# Fitting a helical minibinder to a DUF6314 domain

How can a helix grip a surface on which oily side chains lie next to charged ones? It has to cover the nonpolar patches without leaving nearby polar groups short of partners. That is the problem posed by this site, a set of strands and loops on a DUF6314 domain-containing protein from Gammaproteobacteria.

Target sequence: MEFTSHSGPASQCAWSGQGRGSVTTEPFADGVKFHERGHFRPSGSKREIAFTNTYRWEFVSGGLRLFHERRGAEHAVWLFDLEETPGGDWLARHAHQCGEDRYTARLTPSATGFELRWRIDGPRKDEHLHYRYAQQ

Starting binder, 74 residues: MVDESQLTPKQRRRYRFGRTFLKKFSEEEILRIVLEGEGMSDEEFKEFMEELAEEKGVSLIRIRFFIIIWRLIN

Folding the sequences together gives this model.
């Protein structure tokens, strides 16, 4: 997987840059966990920062729900729900509110995986993320 | 009885994914999907899986997400 992030002018902590890494999938009855690990290079830096993330995709009525597991399932954060459109993309048509932060997203299937574009808007956040998941 | 030791690592991951994700399908049906699906184009595989979902009463949402993850498994 690869990703880019861009922090807008409203962000208090800018994390613009590019990441890459690998994903291990862990399926369960009602979804799949993505165990991600890799390196992130902040914009304007020659250094890379190691990272790990766990994302949990779950079926819900009419769509998919995405969680970010920070320190295990007990501290998971619900990010957004996606519904499939007639064109084959999946959209978070209504922004999901998490505290003061608003999440929107689009999932685009491809022949080798999918892309996920999502945005976090809040009083101290303006983050744009573009993930590309592909078979390696 | 399916013998997983005869599967490649990729086939085995897909088989286990199918067994976990498509519980209404038998072991033999999951194996068929793994082995026959390898030779299919993306459109052929989608049509194949959606027909099977209809026969088994599995939601199209579940099958379409299954196909998305299937393409990612290495």
């Amino acid at each position: 997987m690869e990703f880019t992030s861009h922090s807008g002018p409203a962000s208090q902590c800018a994390w613009s840059g590019q990441g890459r890494g690998s994903v291990t999938t862990e399926p369960f009855a009602d979804g799949v966990k993505f165990h991600e690990r890799g390196h992130f290079r902040p914009s304007g830096s020659k250094r890379e920062i190691a990272f790990t993330n766990t994302y949990r995709w779950e079926f819900v009525s009419g769509g998919l729900r995405l969680f970010h597991e920070r320190r295990g399932a007990e501290h998971a954060v619900w990010l957004f729900d996606l519904e499939e459109t007639p064109g084959g993309d999946w959209l978070a048509r209504h922004a999901h509110q998490c505290g003061e932060d608003r999440y929107t997203a689009r999932l685009t299937p491809s022949a080798t995986g999918f892309e996920l574009r999502w945005r976090i808007d809040g009083p101290r956040k303006d983050e744009h993320l573009h993930y590309r998941y592909a078979q390696q | 009885m399916v013998d997983e030791s005869q599967l490649t690592p990729k086939q085995r991951r897909r088989y286990r994914f199918g067994r976990t994700f498509l519980k209404k399908f038998s072991e033999e049906e999951i194996l068929r999907i793994v082995l026959e699906g390898e030779g299919m184009s993306d459109e052929e595989f989608k049509e194949f899986m959606e027909e099977l979902a209809e026969e088994k009463g599995v939601s199209l949402i579940r099958i379409r997400f299954f196909i998305i993850i299937w393409r990612l498994i290495n």

The binder meets the target mainly through its fourth helix, with further contacts from helices 1 and 3 and its tail. Each mutant is made from, and compared with, the best design so far, called the template. All structures and outcomes here are computed predictions of binding, not measurements.

## 1. What does F65G do to the interface?

The mutation is predicted to be severely damaging. The binder's Phe65, in helix 4, rests against the target's Val32, Trp57, Phe59 and Leu64, and with glycine there the complex cannot be modelled reliably. Glycine probably leaves this nonpolar patch uncovered, and it also tends to loosen helices.

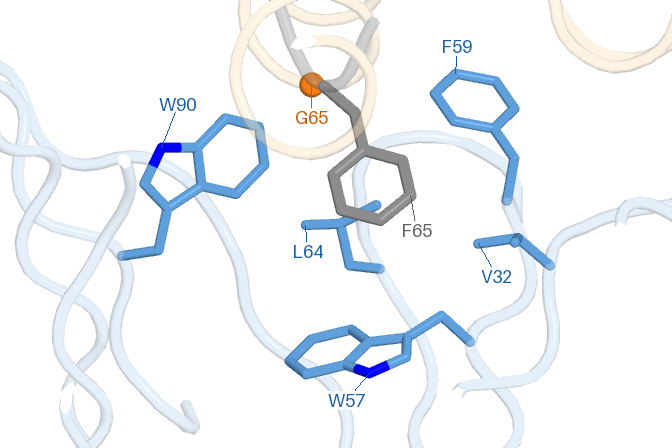
F65G is shown with the target's Val32, Trp57, Phe59, Leu64 and Trp90, with the old side chain in gray, the new in orange and target residues in blue. The close-ups each come from a single predicted structure, whose polar contacts are dashed; the text counts only contacts that most of the models share.

## 2. How does F65V fare?

This too is predicted to be severely damaging, and no dependable binding arrangement emerges. Valine is hydrophobic, but it is short and branches close to the backbone. It probably cannot span the target surface that the phenyl ring covers, so nonpolar character alone seems insufficient.

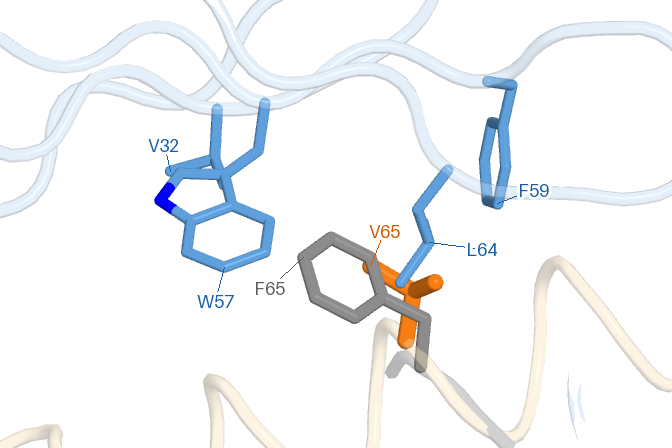
F65V is shown beside the target's Val32, Trp57, Phe59 and Leu64.

## 3. What happens with I61Q?

The mutation is predicted to be advantageous. Ile61, in the binder's helix 4, lies against the target's Gly62, Gly63 and Trp90. Glutamine gives up Gly63, keeps the other contacts, reaches Phe59 and forms a hydrogen bond to Glu84. Elsewhere, the binder's Phe21 gains contact with the target's Asp30, while its Phe65 loses Val32 and Phe59.

Glutamine plausibly suits this border because its methylene groups can lie against aromatic rings while its amide meets the carboxylate. The I61Q mutant becomes the template.

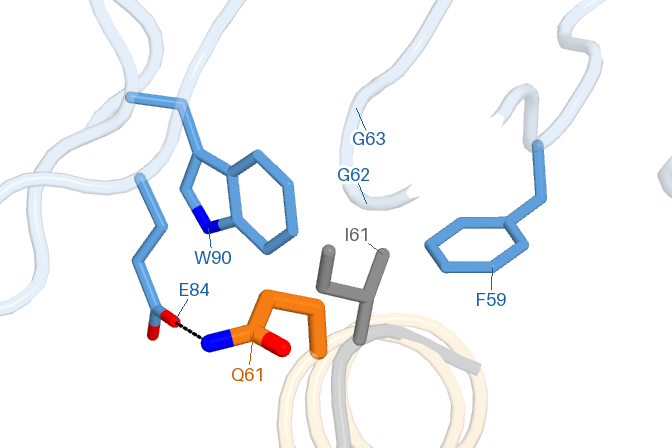
I61Q is shown among the target's Phe59, Gly62, Gly63, Glu84 and Trp90.

## 4. What is the effect of L72I?

This swap of isomers is predicted to be advantageous. Near the end of the binder's helix 4, Leu72 touches the target's Phe34, Gly113, Phe114, Tyr133 and Ala134. Isoleucine keeps all but Gly113, which the binder's Arg71 picks up. Its shape may fit these aromatic surroundings better, though the contacts alone do not explain the gain. L72I joins the template.

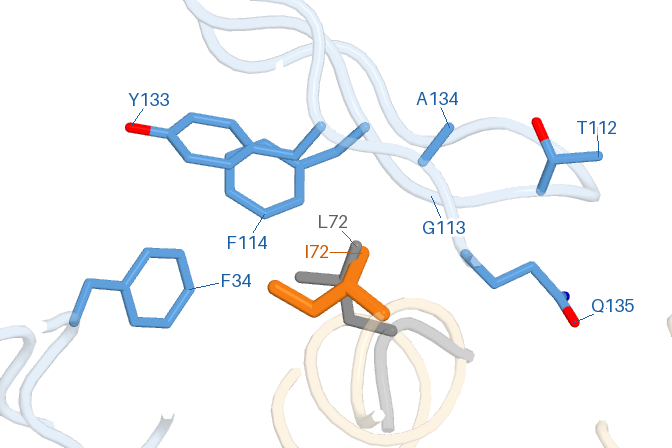
L72I is shown with the target's Phe34, Gly113, Phe114, Tyr133 and Ala134.

## 5. What comes of T20K/R71H?

The pair is predicted to be tolerated, with no clear gain. In the binder's helix 1, Lys20 lies against the target's Pro27 and Phe28, as threonine does. In helix 4, Arg71 hydrogen-bonds to the backbone of the target's Ser110 and touches Gly113, whereas histidine bonds to the backbone of Ala111 and touches Thr112. One loop contact apparently stands in for another. The template is unchanged.

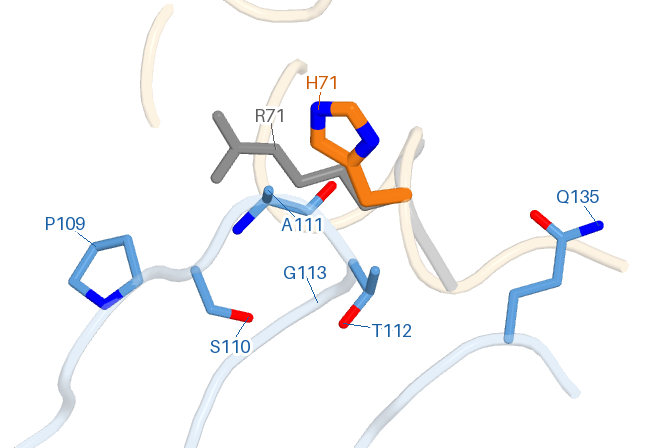
R71H is shown beside the target loop from Pro109 to Gly113.

## 6. How does the interface respond to I68L?

It is predicted to tolerate the mutation, with little change. Ile68, in the binder's helix 4, contacts the target's Trp90, Pro109 and Phe114. Leucine trades Trp90 for Leu107, which looks like an even exchange of nonpolar surface. The template keeps isoleucine.

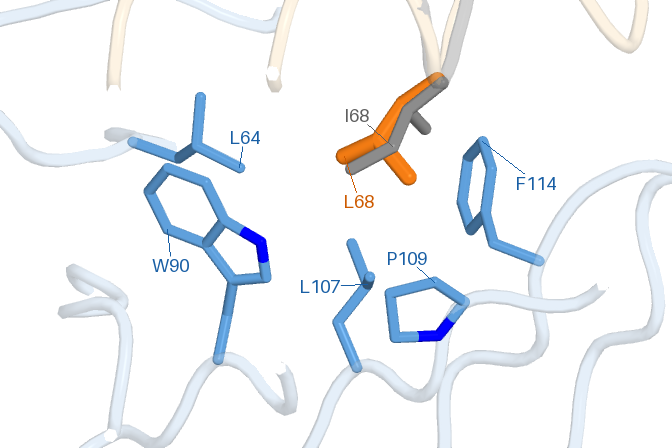
I68L is shown with the target's Trp90, Leu107, Pro109 and Phe114.

## 7. What does Q61L do?

The mutation is predicted to be severely damaging. Leucine at binder position 61 still touches the target's Phe59, Gly62 and Trp90, but loses both the packing and the hydrogen bond with Glu84. Since isoleucine also lacks that bond and trails glutamine, the amide probably matters, although these contacts may not account for so large a drop. Gln61 stays.

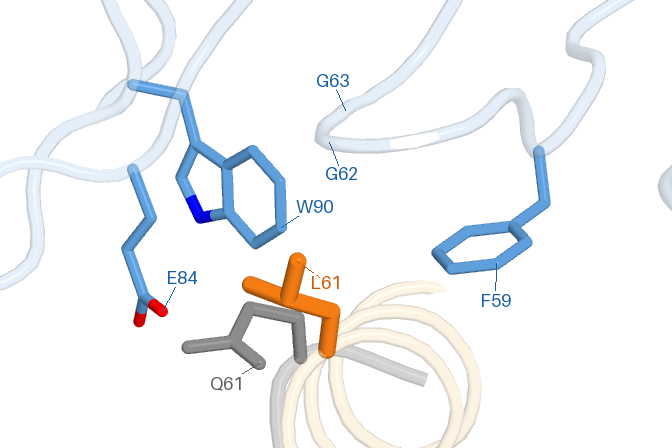
Q61L is shown among the target's Phe59, Gly62, Glu84 and Trp90.

## 8. How does R64Q/I68N compare with the template?

Severe damage is predicted, and the binder's placement becomes uncertain. In the template's helix 4, Arg64 forms a salt bridge with the target's Glu84, and Ile68 covers the target's Trp90, Pro109 and Phe114. The mutant removes that positive charge and puts a short amide where a hydrocarbon fits. Either could be responsible, and neither is kept.

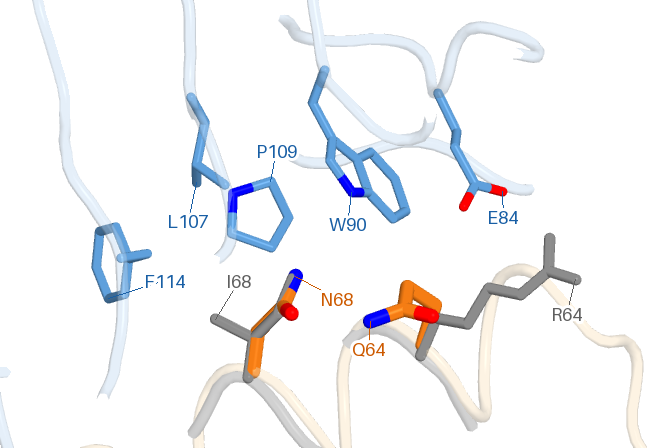
R64Q/I68N, laid onto the template's pose, is shown with the target's Glu84, Trp90, Leu107, Pro109 and Phe114.

## 9. What follows from K10R?

The mutation is predicted to be neutral. Lys10, in the binder's helix 1, only grazes the target's Gln135, while arginine rests against it and forms a hydrogen bond. A polar contact near the end of the target chain may gain little over contact with water. The template retains lysine.

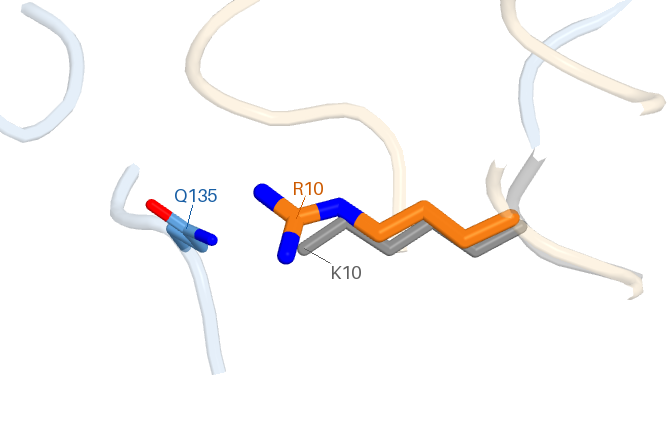
K10R is shown next to the target's Gln135.

## 10. What does D42P/I68M bring?

Together these mutations are predicted to be advantageous. In the binder's helix 3, Pro42 touches the target's Ala111, as aspartate does. In helix 4, Met68 keeps isoleucine's contacts with the target's Trp90, Pro109 and Phe114 and adds Leu107. The binder's Phe65 also regains the target's Val32, its Arg71 shifts from Gly113 to Ala111, and its Gln61 loses Gly62.

Flexible methionine may fill the patch more completely, since it reaches Trp90 and Leu107 at once, unlike isoleucine or leucine. Proline could also help by stiffening the backbone, so the credit cannot be divided. Both mutations enter the template.

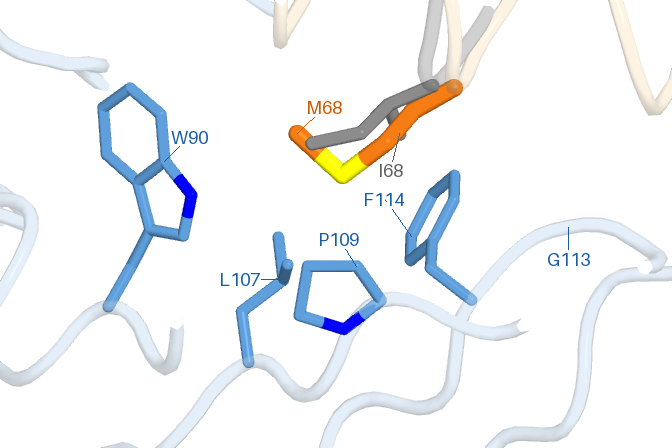
I68M is shown with the target's Trp90, Leu107, Pro109 and Phe114.

## 11. How does F17K/F65M turn out?

The combination is predicted to be severely damaging and yields no trustworthy model of the complex. In the template, Phe17 of helix 1 lies on the target's Pro27, and Phe65 on its Val32, Trp57 and Leu64. Lysine brings charge to a nonpolar contact, while methionine lacks the ring's flat face. The loss fits the earlier results at position 65, but F17K may contribute. Both phenylalanines stay.

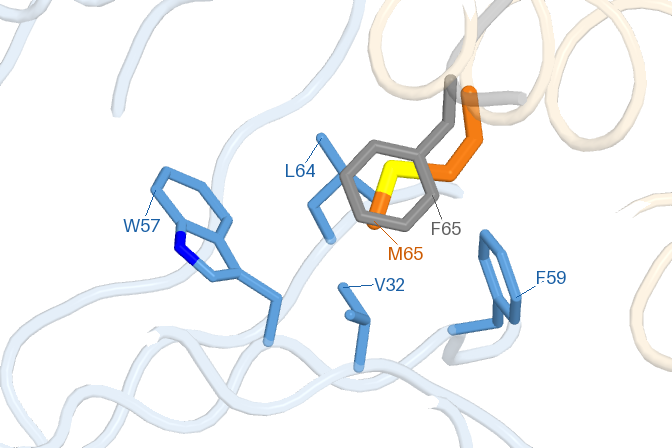
F65M is shown beside the target's Val32, Trp57, Phe59 and Leu64.

## 12. What happens with K23N/F65A?

This mutant is predicted to be damaging. Lys23, in a binder loop, just brushes the target's Ala29, and asparagine makes no lasting contact. Ala65 loses the ring's packing and only skims the target's Phe59, Leu64 and Trp90. The target's Glu84 also loses its hydrogen bond from the binder's Gln61 and its packing against Arg64.

The missing ring is the likelier cause, though it is not isolated here. The contacts do not explain why the drop is milder than with glycine or valine. The template stands.

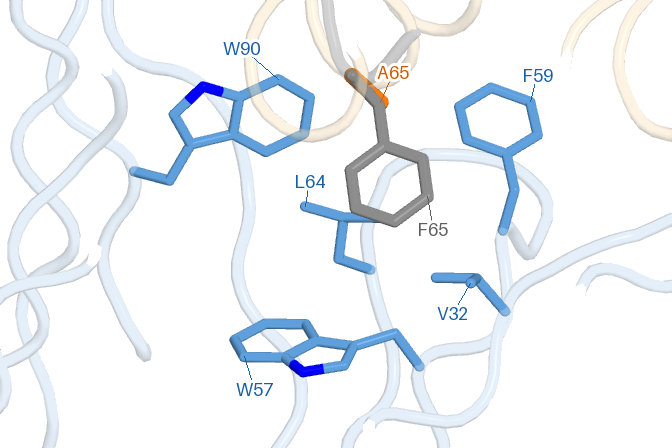
F65A is shown with the target's Val32, Trp57, Phe59, Leu64 and Trp90.

## 13. What is the effect of R64F/I72N?

The prediction is severe damage, with no reliable docking of the binder. Phenylalanine cannot reproduce the salt bridge from the binder's Arg64 to the target's Glu84. Asparagine puts a polar group where the binder's Ile72 meets the target's Phe34, Tyr133 and Ala134. Both are plausible causes, and the mutant is set aside.

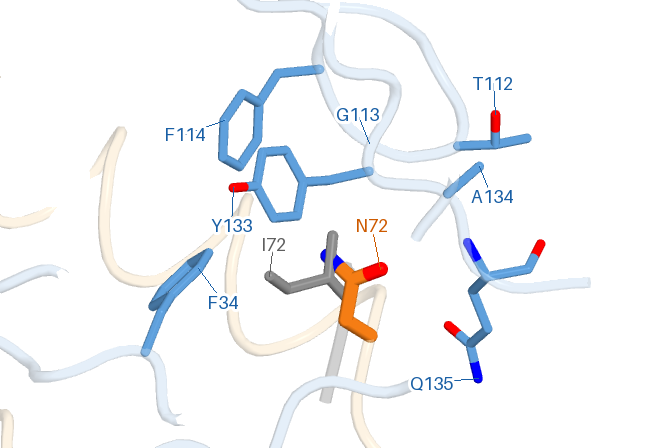
I72N is shown with the target's Phe34, Phe114, Tyr133 and Ala134.

## 14. How does R71H behave on its own?

It is predicted to be tolerated, without clear benefit. As before, the hydrogen bond from binder position 71 moves from the backbone of the target's Ser110 to that of Ala111, and here contact with Thr112 persists. The binder's Ile72 gains the target's Gly113 and Phe114 but loses Ala134, and its Arg64 packs less against Glu84. The loop seems to accept either hydrogen-bond donor. Arg71 remains.

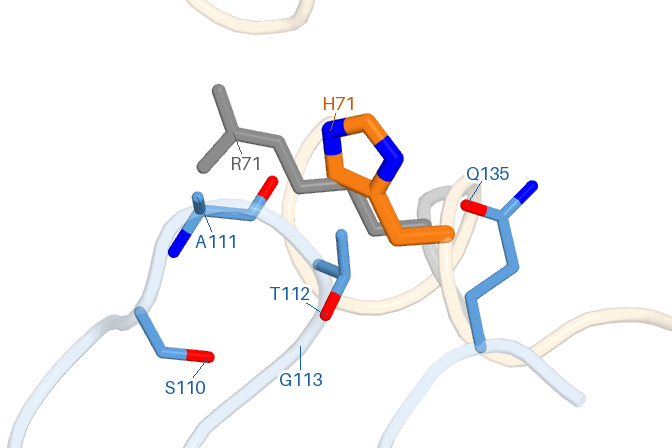
R71H is shown beside the target's Ser110, Ala111, Thr112 and Gly113.

## 15. What does I72V change?

Little changes overall, as the mutation is predicted to be tolerated. Valine at binder position 72 keeps the target's Phe34, Tyr133 and Ala134 and adds Gly113 and Phe114. The binder's Lys10 gains packing against the target's Gln135, while its Phe65 loses Val32. Valine and isoleucine both branch at the beta carbon, unlike leucine, so shape may matter more than size here. The template keeps Ile72.

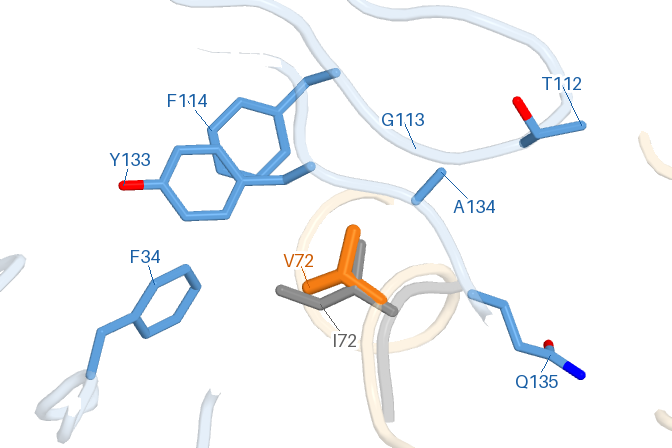
I72V is shown with the target's Phe34, Gly113, Phe114, Tyr133 and Ala134.

## 16. What comes of K10G?

This mutation is predicted to be neutral. In the current template, Lys10 hydrogen-bonds to the target's Gln135, whereas glycine makes no persistent contact. With lysine, arginine and glycine all faring alike, that bond appears to contribute little. The template is unchanged.

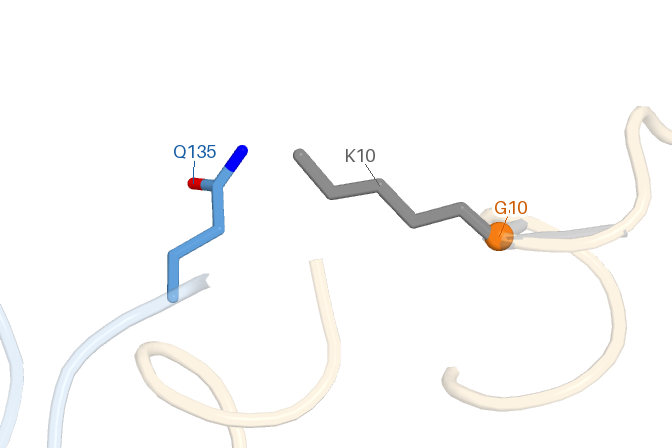
K10G is shown near the target's Gln135.

## 17. How does R64V fare?

It is predicted to be damaging. Valine at binder position 64 touches the target's Trp90 but gives up the salt bridge with Glu84, and the binder's Gln61 no longer packs against that glutamate. The new nonpolar contact evidently does not repay the lost charge pair, a reading consistent with both double mutants that replace Arg64. Arginine stays.

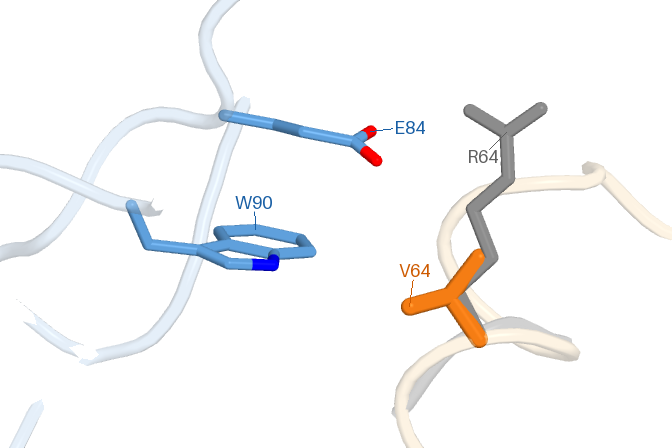
R64V is shown with the target's Glu84 and Trp90.

## What this target wants from a binder

The best design is the mutant from trial 10, carrying D42P/I61Q/I68M/L72I. It is predicted to bind far better than the starting binder, and its interface is modelled with confidence.

Final sequence: MVDESQLTPKQRRRYRFGRTFLKKFSEEEILRIVLEGEGMSPEEFKEFMEELAEEKGVSLQRIRFFIMIWRIIN

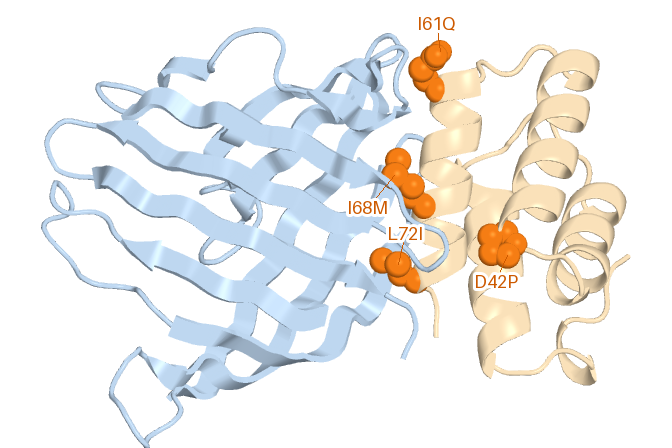
The final complex is shown with the target in pale blue, the binder in pale orange and the side chains that differ from the start as orange spheres.

The predictions favor a nonpolar face along the binder's helix 4. Position 65 does best with phenylalanine against the target's Val32, Trp57 and Leu64. Position 68 suits a sizeable hydrophobic side chain over the target's Trp90, Leu107, Pro109 and Phe114, with methionine favored in company with the binder's Pro42. Position 72 prefers isoleucine or valine beside the target's Phe34 and Tyr133.

Next to that face, the predictions favor polar partners for the target's Glu84: glutamine at binder position 61 and arginine at 64. Positions 10, 20 and 71 appear more forgiving. The binder's Phe21, Arg62, Ile69 and tail also touch the target, but their importance is untested.

The changes to avoid, on these predictions, are shrinking the side chain at 65 and making 61 or 64 nonpolar. Asparagine at 68 or 72 and lysine at 17 are also suspect, although each appears only alongside another mutation.